The target is an SCP-2 sterol transfer family protein from Candidatus Hydrogenedentes, possibly a single domain of it. The site is mostly helical, with neighboring loops and a short stretch of strand, and it mixes nonpolar side chains with polar and charged ones.

Target sequence: MSEVKAFFDGLAGRVNADKIAGMNAVFQFNLDDEVFVVAIADNAVQVSEGAVEKPSIQLTMTSADFLDLVSGKLNGQTAFLTGKLKVKGDMTLALKLQSVFNIGG

The binder is an antibody Fv, starting as: VH: QVQLVQSGAEVKKPGASVKVSCKASGYTFTDYLMHWVRQAPGQGLEWVGWINPKSGETFYAQKFRGRVTMTRDTSISTAYMELSRLRSDDTAVYYCARPLSPYFALLLAYWGRGTLVTVSS VL: QAVLTQPPSVSGAPGQRVTISCTGSSSNLGANGLVHWYQQLPGTAPKLLIYGNNIRPSGVPDRFSGSKSGTSASLAITGLQAEDEADYYCQSEGNPGTAIVFGGGTQLTVL

Every structure here, and every gain, loss or neutral result, is a computational estimate and not a measurement. Binder residues are marked heavy or light, and numbering runs sequentially along each chain instead of following an antibody scheme. Each step makes one replacement in the working design, the best variant so far, and is compared with it.

What happens when light L34G removes a side chain from CDR-L1?

Prediction: The variant is a far poorer predicted binder. Light Leu34 rests against target Asn75 and Gln77, and with glycine the antibody cannot be placed reliably. Lost packing and a more flexible loop could both contribute. Leucine stays.

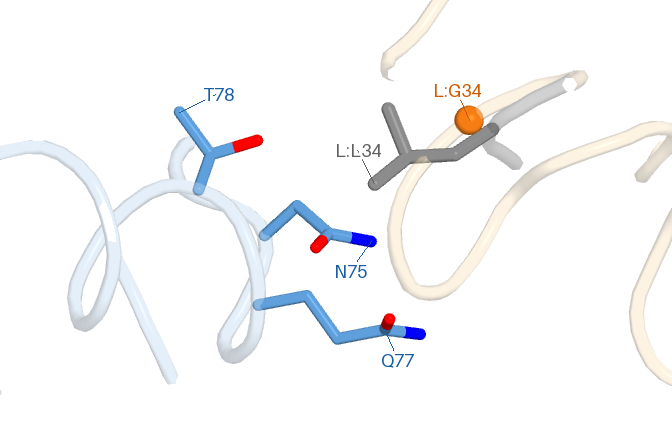
Light L34G is overlaid on the earlier design's pose, with the old side chain gray, the replacement orange, and target Asn75, Gln77 and Thr78 blue. The close-ups each come from a single predicted structure, whose polar contacts are dashed; a bond that most other predictions lack is treated as absent in the text.

How does heavy Y103V, in CDR-H3, fare?

Prediction: It is strongly disfavored by the calculation. Heavy Tyr103 contacts target Phe80, Val87, Met91 and Ala94 and hydrogen-bonds to the backbone of Gly89. The valine variant has no dependable binding geometry, plausibly because a short, branched side chain can neither span that nonpolar patch nor supply the bond.

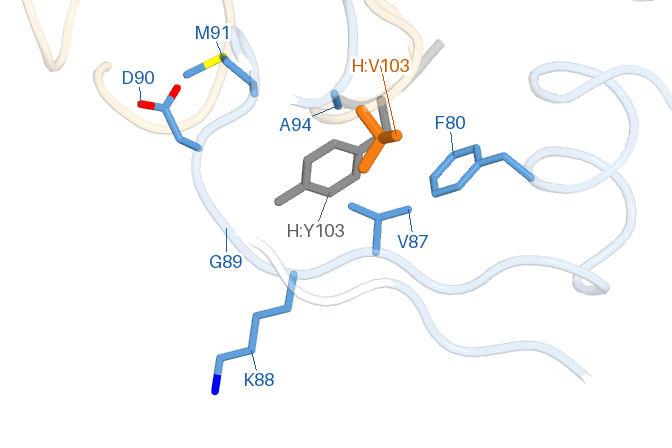
Heavy Y103V is shown with target Phe80, Val87, Gly89, Met91 and Ala94.

What does heavy L33Y do in CDR-H1?

Prediction: It is expected to hurt badly. Heavy Leu33 lies against target Met91, a natural pairing of hydrophobic side chains. With tyrosine, the modelled complex becomes uncertain, so crowding by the larger ring is only a possible explanation.

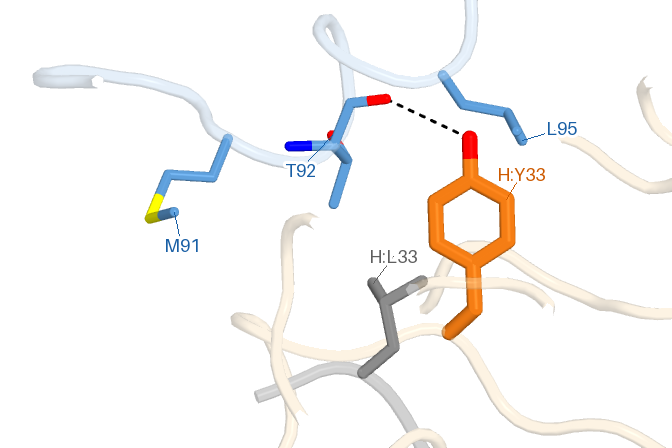
Heavy L33Y appears beside target Met91, Thr92 and Leu95.

What comes of heavy L100I, which moves a side-chain branch in CDR-H3?

Prediction: The step is about neutral in silico. Neither leucine nor isoleucine keeps a consistent contact with the target, which may be why exchanging them matters little. The starting sequence remains the working design.

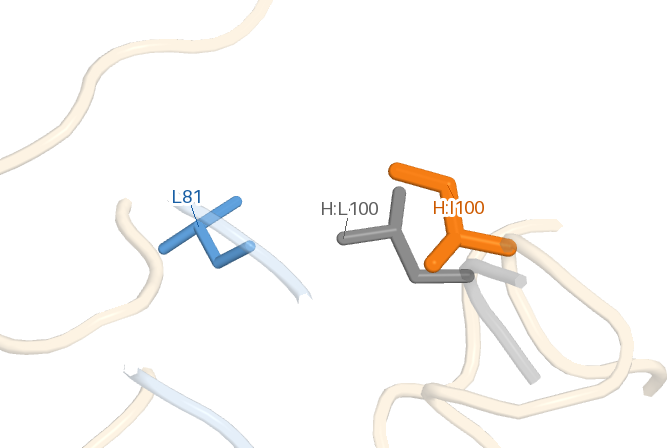
Heavy L100I is drawn with target Leu81.

What if heavy Y103F takes the hydroxyl off the CDR-H3 tyrosine?

Prediction: This variant underperforms in silico. Phenylalanine has a ring that could cover the patch around target Phe80 and Met91, but no side-chain donor for the Gly89 backbone. That suggests the hydroxyl matters, although the new complex is too uncertain to show which contacts survive.

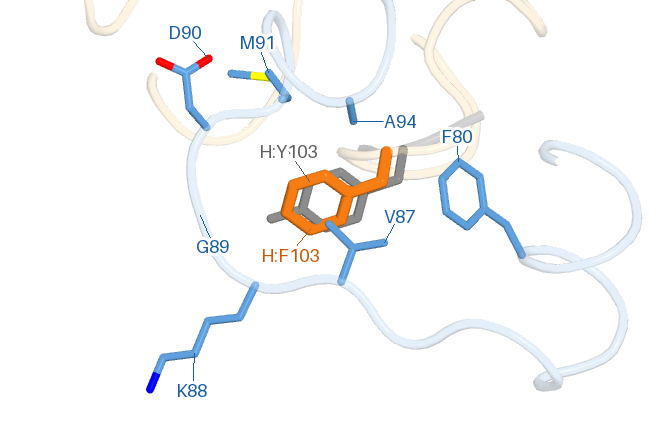
Heavy Y103F is shown among target Phe80, Val87, Gly89, Met91 and Ala94.

How does the design respond to light E93G in CDR-L3?

Prediction: It becomes a much poorer predicted binder. Light Glu93 hydrogen-bonds to target Gln77, while the glycine variant finds no convincing placement. Removing the carboxylate probably costs a useful polar link and may also loosen the loop.

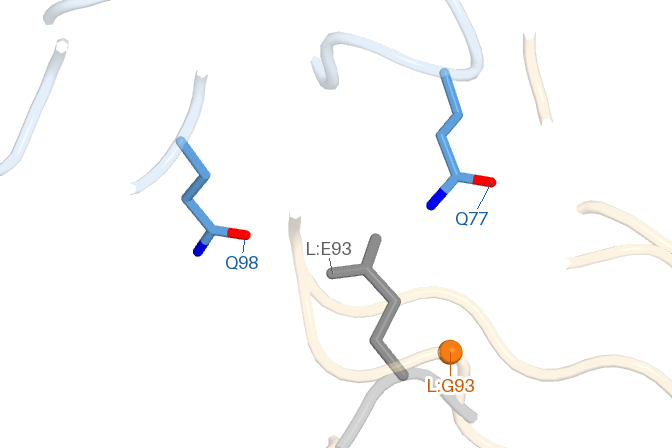
Light E93G is overlaid on the earlier design's pose, with target Gln77 and Gln98.

What is the effect of heavy F104L in CDR-H3?

Prediction: It outperforms the working design in silico. Leucine touches the same target residues as phenylalanine did: Gln77, Phe80 and Leu81. The contacts therefore do not explain the gain, though a smaller hydrophobic group may fit this helical surface more easily. Heavy Leu104 is carried forward.

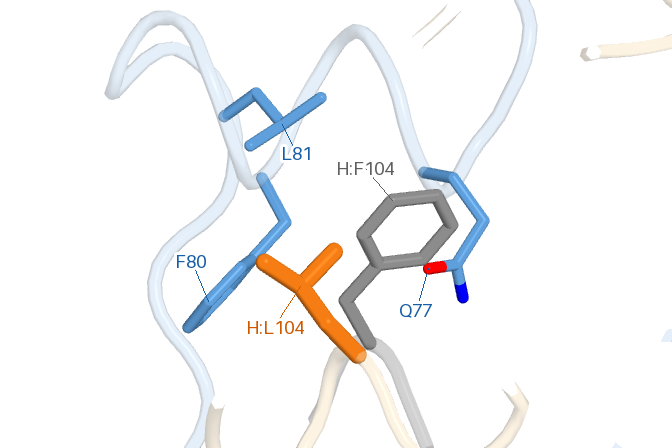
Heavy F104L appears with target Gln77, Phe80 and Leu81.

What happens when heavy Y103W puts a larger ring system in CDR-H3?

Prediction: The replacement is disfavored by the calculation. Tryptophan retains target Phe80, Val87, Met91 and Ala94 as neighbors and also presses against Lys88, Gly89 and Asp90, but the hydrogen bond to the Gly89 backbone disappears. Wider coverage apparently does not make up for a well-placed hydroxyl, and tyrosine stays.

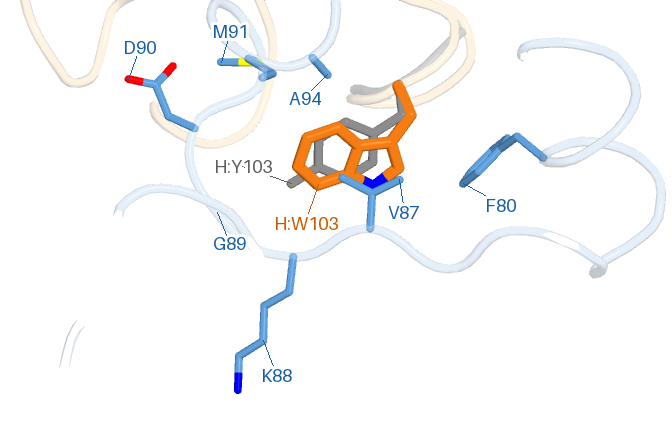
Heavy Y103W is drawn with target Phe80, Val87 through Met91, and Ala94.

How does light T98L, in CDR-L3, compare?

Prediction: It is expected to help. Both threonine and leucine contact target Leu95, so the difference may lie in the quality of that contact: a longer, wholly nonpolar side chain should cover a leucine better than one bearing a hydroxyl. Light Leu98 joins the working design.

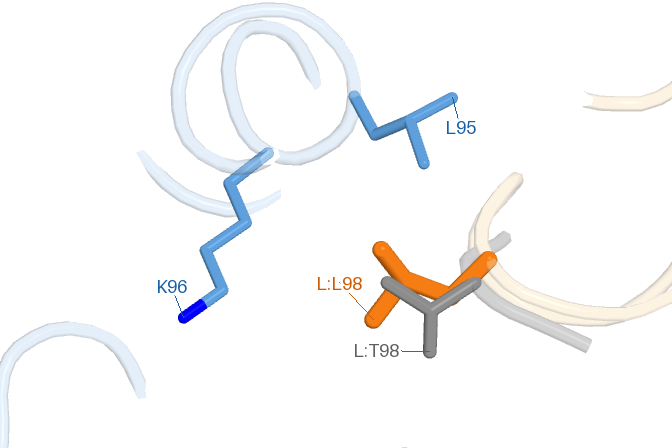
Light T98L is shown beside target Leu95 and Lys96.

What does heavy Y103M, a flexible side chain in CDR-H3, do?

Prediction: It underperforms in silico by a wide margin. In the working design, heavy Tyr103 has its nonpolar contacts and its bond to target Gly89, and its own backbone also bonds to target Gln77. Methionine yields no trustworthy arrangement of the complex. Both nonaromatic replacements suffer larger setbacks than the aromatic ones, suggesting that the ring matters as well as the hydroxyl.

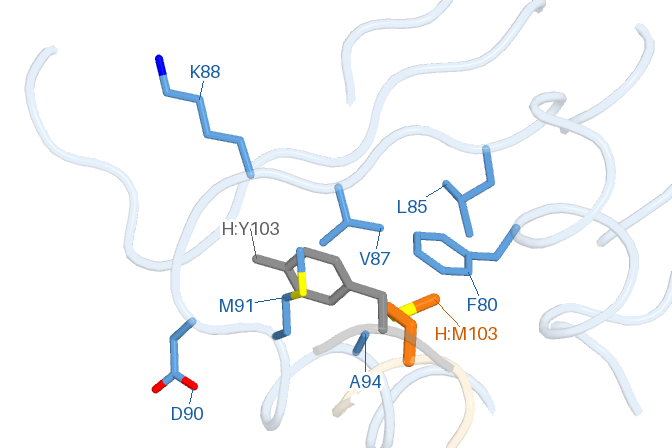
Heavy Y103M appears among target Phe80, Leu85, Val87, Met91 and Ala94.

What about heavy P102V, one position earlier in that loop?

Prediction: The variant is a poorer predicted binder. Heavy Pro102 only grazes target Met91, while valine makes fuller contact, so packing does not account for the loss. Proline restricts the backbone and may help position heavy Tyr103 next door. It is retained.

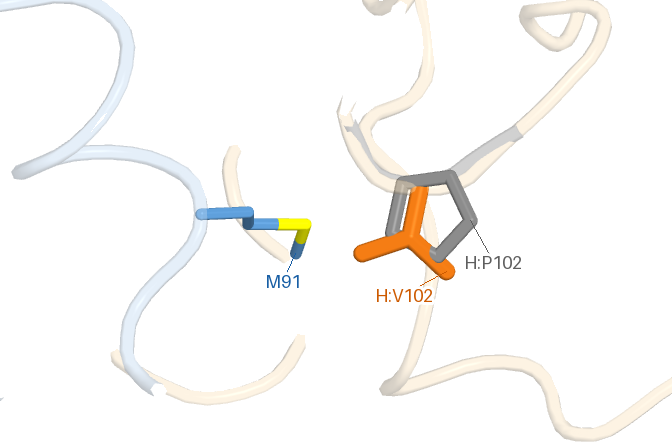
Heavy P102V is shown with target Met91.

What follows from light N32Y in CDR-L1?

Prediction: It is expected to hurt. Here light Asn32 hydrogen-bonds to the backbone of target Lys73, touches Leu74 and Asn75, and bonds through its own backbone to Thr78. Tyrosine instead lies against target Gly72 and Lys73, with a bond from its backbone to Asn75. The compact amide seems better suited to the polar groups along this loop, and asparagine stays.

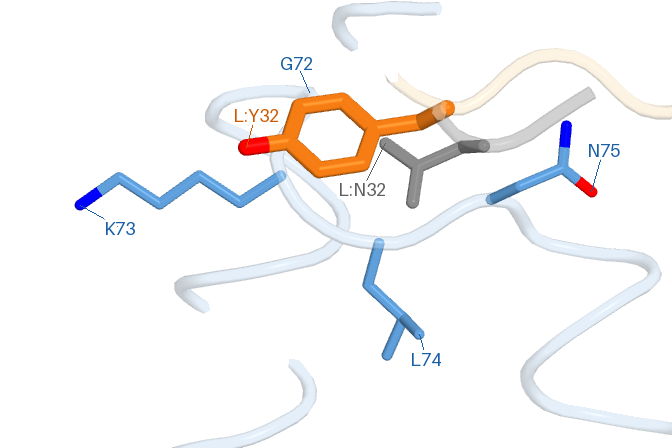
Light N32Y is drawn beside target Gly72, Lys73, Leu74 and Asn75.

How does heavy S101H play out in CDR-H3?

Prediction: It is favored by the calculation. Serine scarcely reaches target Phe80, whereas histidine settles against it, plausibly because its ring offers more surface to the aromatic side chain. Elsewhere, heavy Glu57 loses its contact with target Thr92. Heavy His101 enters the working design.

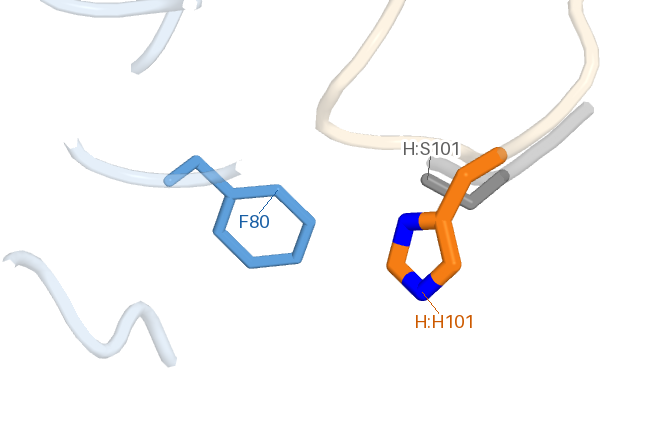
Heavy S101H appears next to target Phe80.

What happens with light L98G in CDR-L3?

Prediction: The variant underperforms in silico. Light Leu98 now touches both target Leu95 and Lys96, while glycine maintains no contact. This supports the idea that nonpolar bulk is useful here, and leucine is kept.

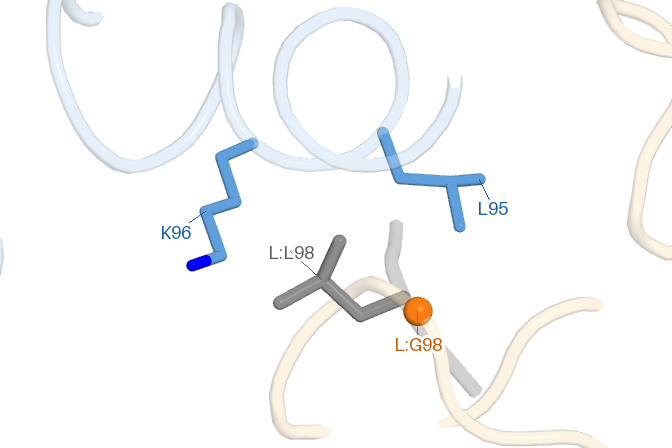
Light L98G is shown with target Leu95 and Lys96.

How does heavy L33Y, in CDR-H1, fare in the current working design?

Prediction: It is disfavored by the calculation, though less severely than before. Tyrosine trades leucine's contact with target Met91 for packing against Thr92 and Leu95 and a hydrogen bond to the Thr92 backbone. Heavy Asn52 gains packing with target Thr92, and heavy Lys54 gains contact and a salt bridge with target Asp90. However, heavy Trp50 loses target Thr92, and heavy Tyr103 loses both target Met91 and its bond to Gly89. Those losses appear to outweigh the additions, so heavy Leu33 stays.

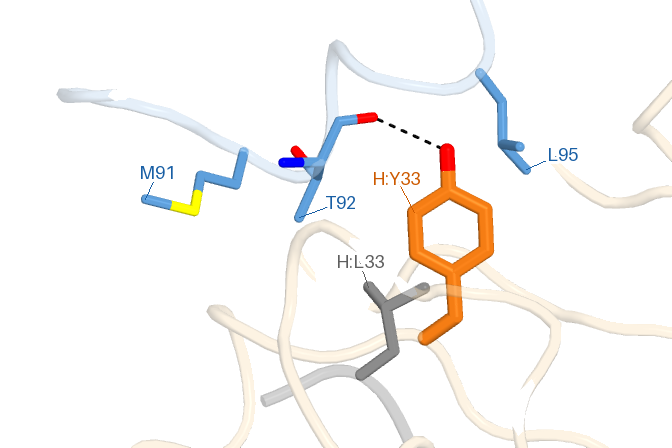
Heavy L33Y is drawn with target Met91, Thr92 and Leu95.

The best design of the series combines heavy F104L, light T98L and heavy S101H. It is a far better predicted binder than the start, and its interface is modelled with confidence.

Final sequence: VH: QVQLVQSGAEVKKPGASVKVSCKASGYTFTDYLMHWVRQAPGQGLEWVGWINPKSGETFYAQKFRGRVTMTRDTSISTAYMELSRLRSDDTAVYYCARPLHPYLALLLAYWGRGTLVTVSS VL: QAVLTQPPSVSGAPGQRVTISCTGSSSNLGANGLVHWYQQLPGTAPKLLIYGNNIRPSGVPDRFSGSKSGTSASLAITGLQAEDEADYYCQSEGNPGLAIVFGGGTQLTVL

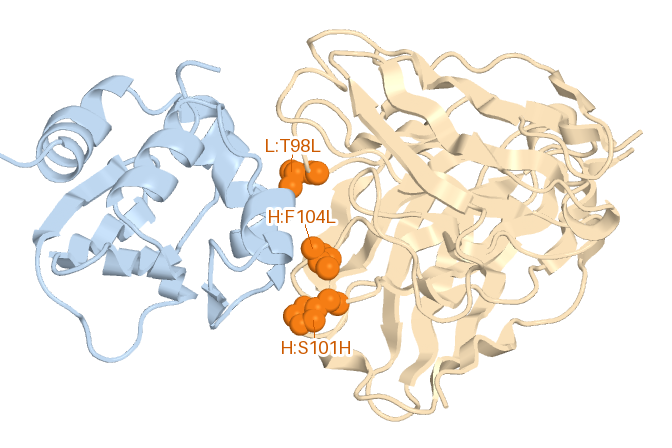
The whole final complex shows the target in pale blue and the binder in pale orange, with side chains that differ from the start as orange spheres.

Against this target, the predictions favor a CDR-H3 built around heavy Tyr103, whose ring covers target Phe80, Val87, Met91 and Ala94 while its hydroxyl reaches the Gly89 backbone. Beside it they prefer a ring at heavy His101 against target Phe80, the rigidity of heavy Pro102, and a medium-sized hydrophobic side chain at heavy Leu104 against target Phe80 and Leu81. Leucine is also preferred at heavy position 33, facing target Met91, and at light position 98, facing target Leu95 and Lys96. Heavy Trp50, Ala105 and Leu106 add packing around target Leu95, and heavy Glu57 forms a salt bridge with target Lys96, though no step tests these positions.

Along the target stretch from Gly72 to Thr78, the calculations favor light Asn32 and Glu93 for hydrogen bonds and light Leu34 for packing. They argue against cutting contacting side chains down to glycine, putting tyrosine at light position 32 or heavy position 33, and trading the interactions of heavy Tyr103 for extra contacts elsewhere.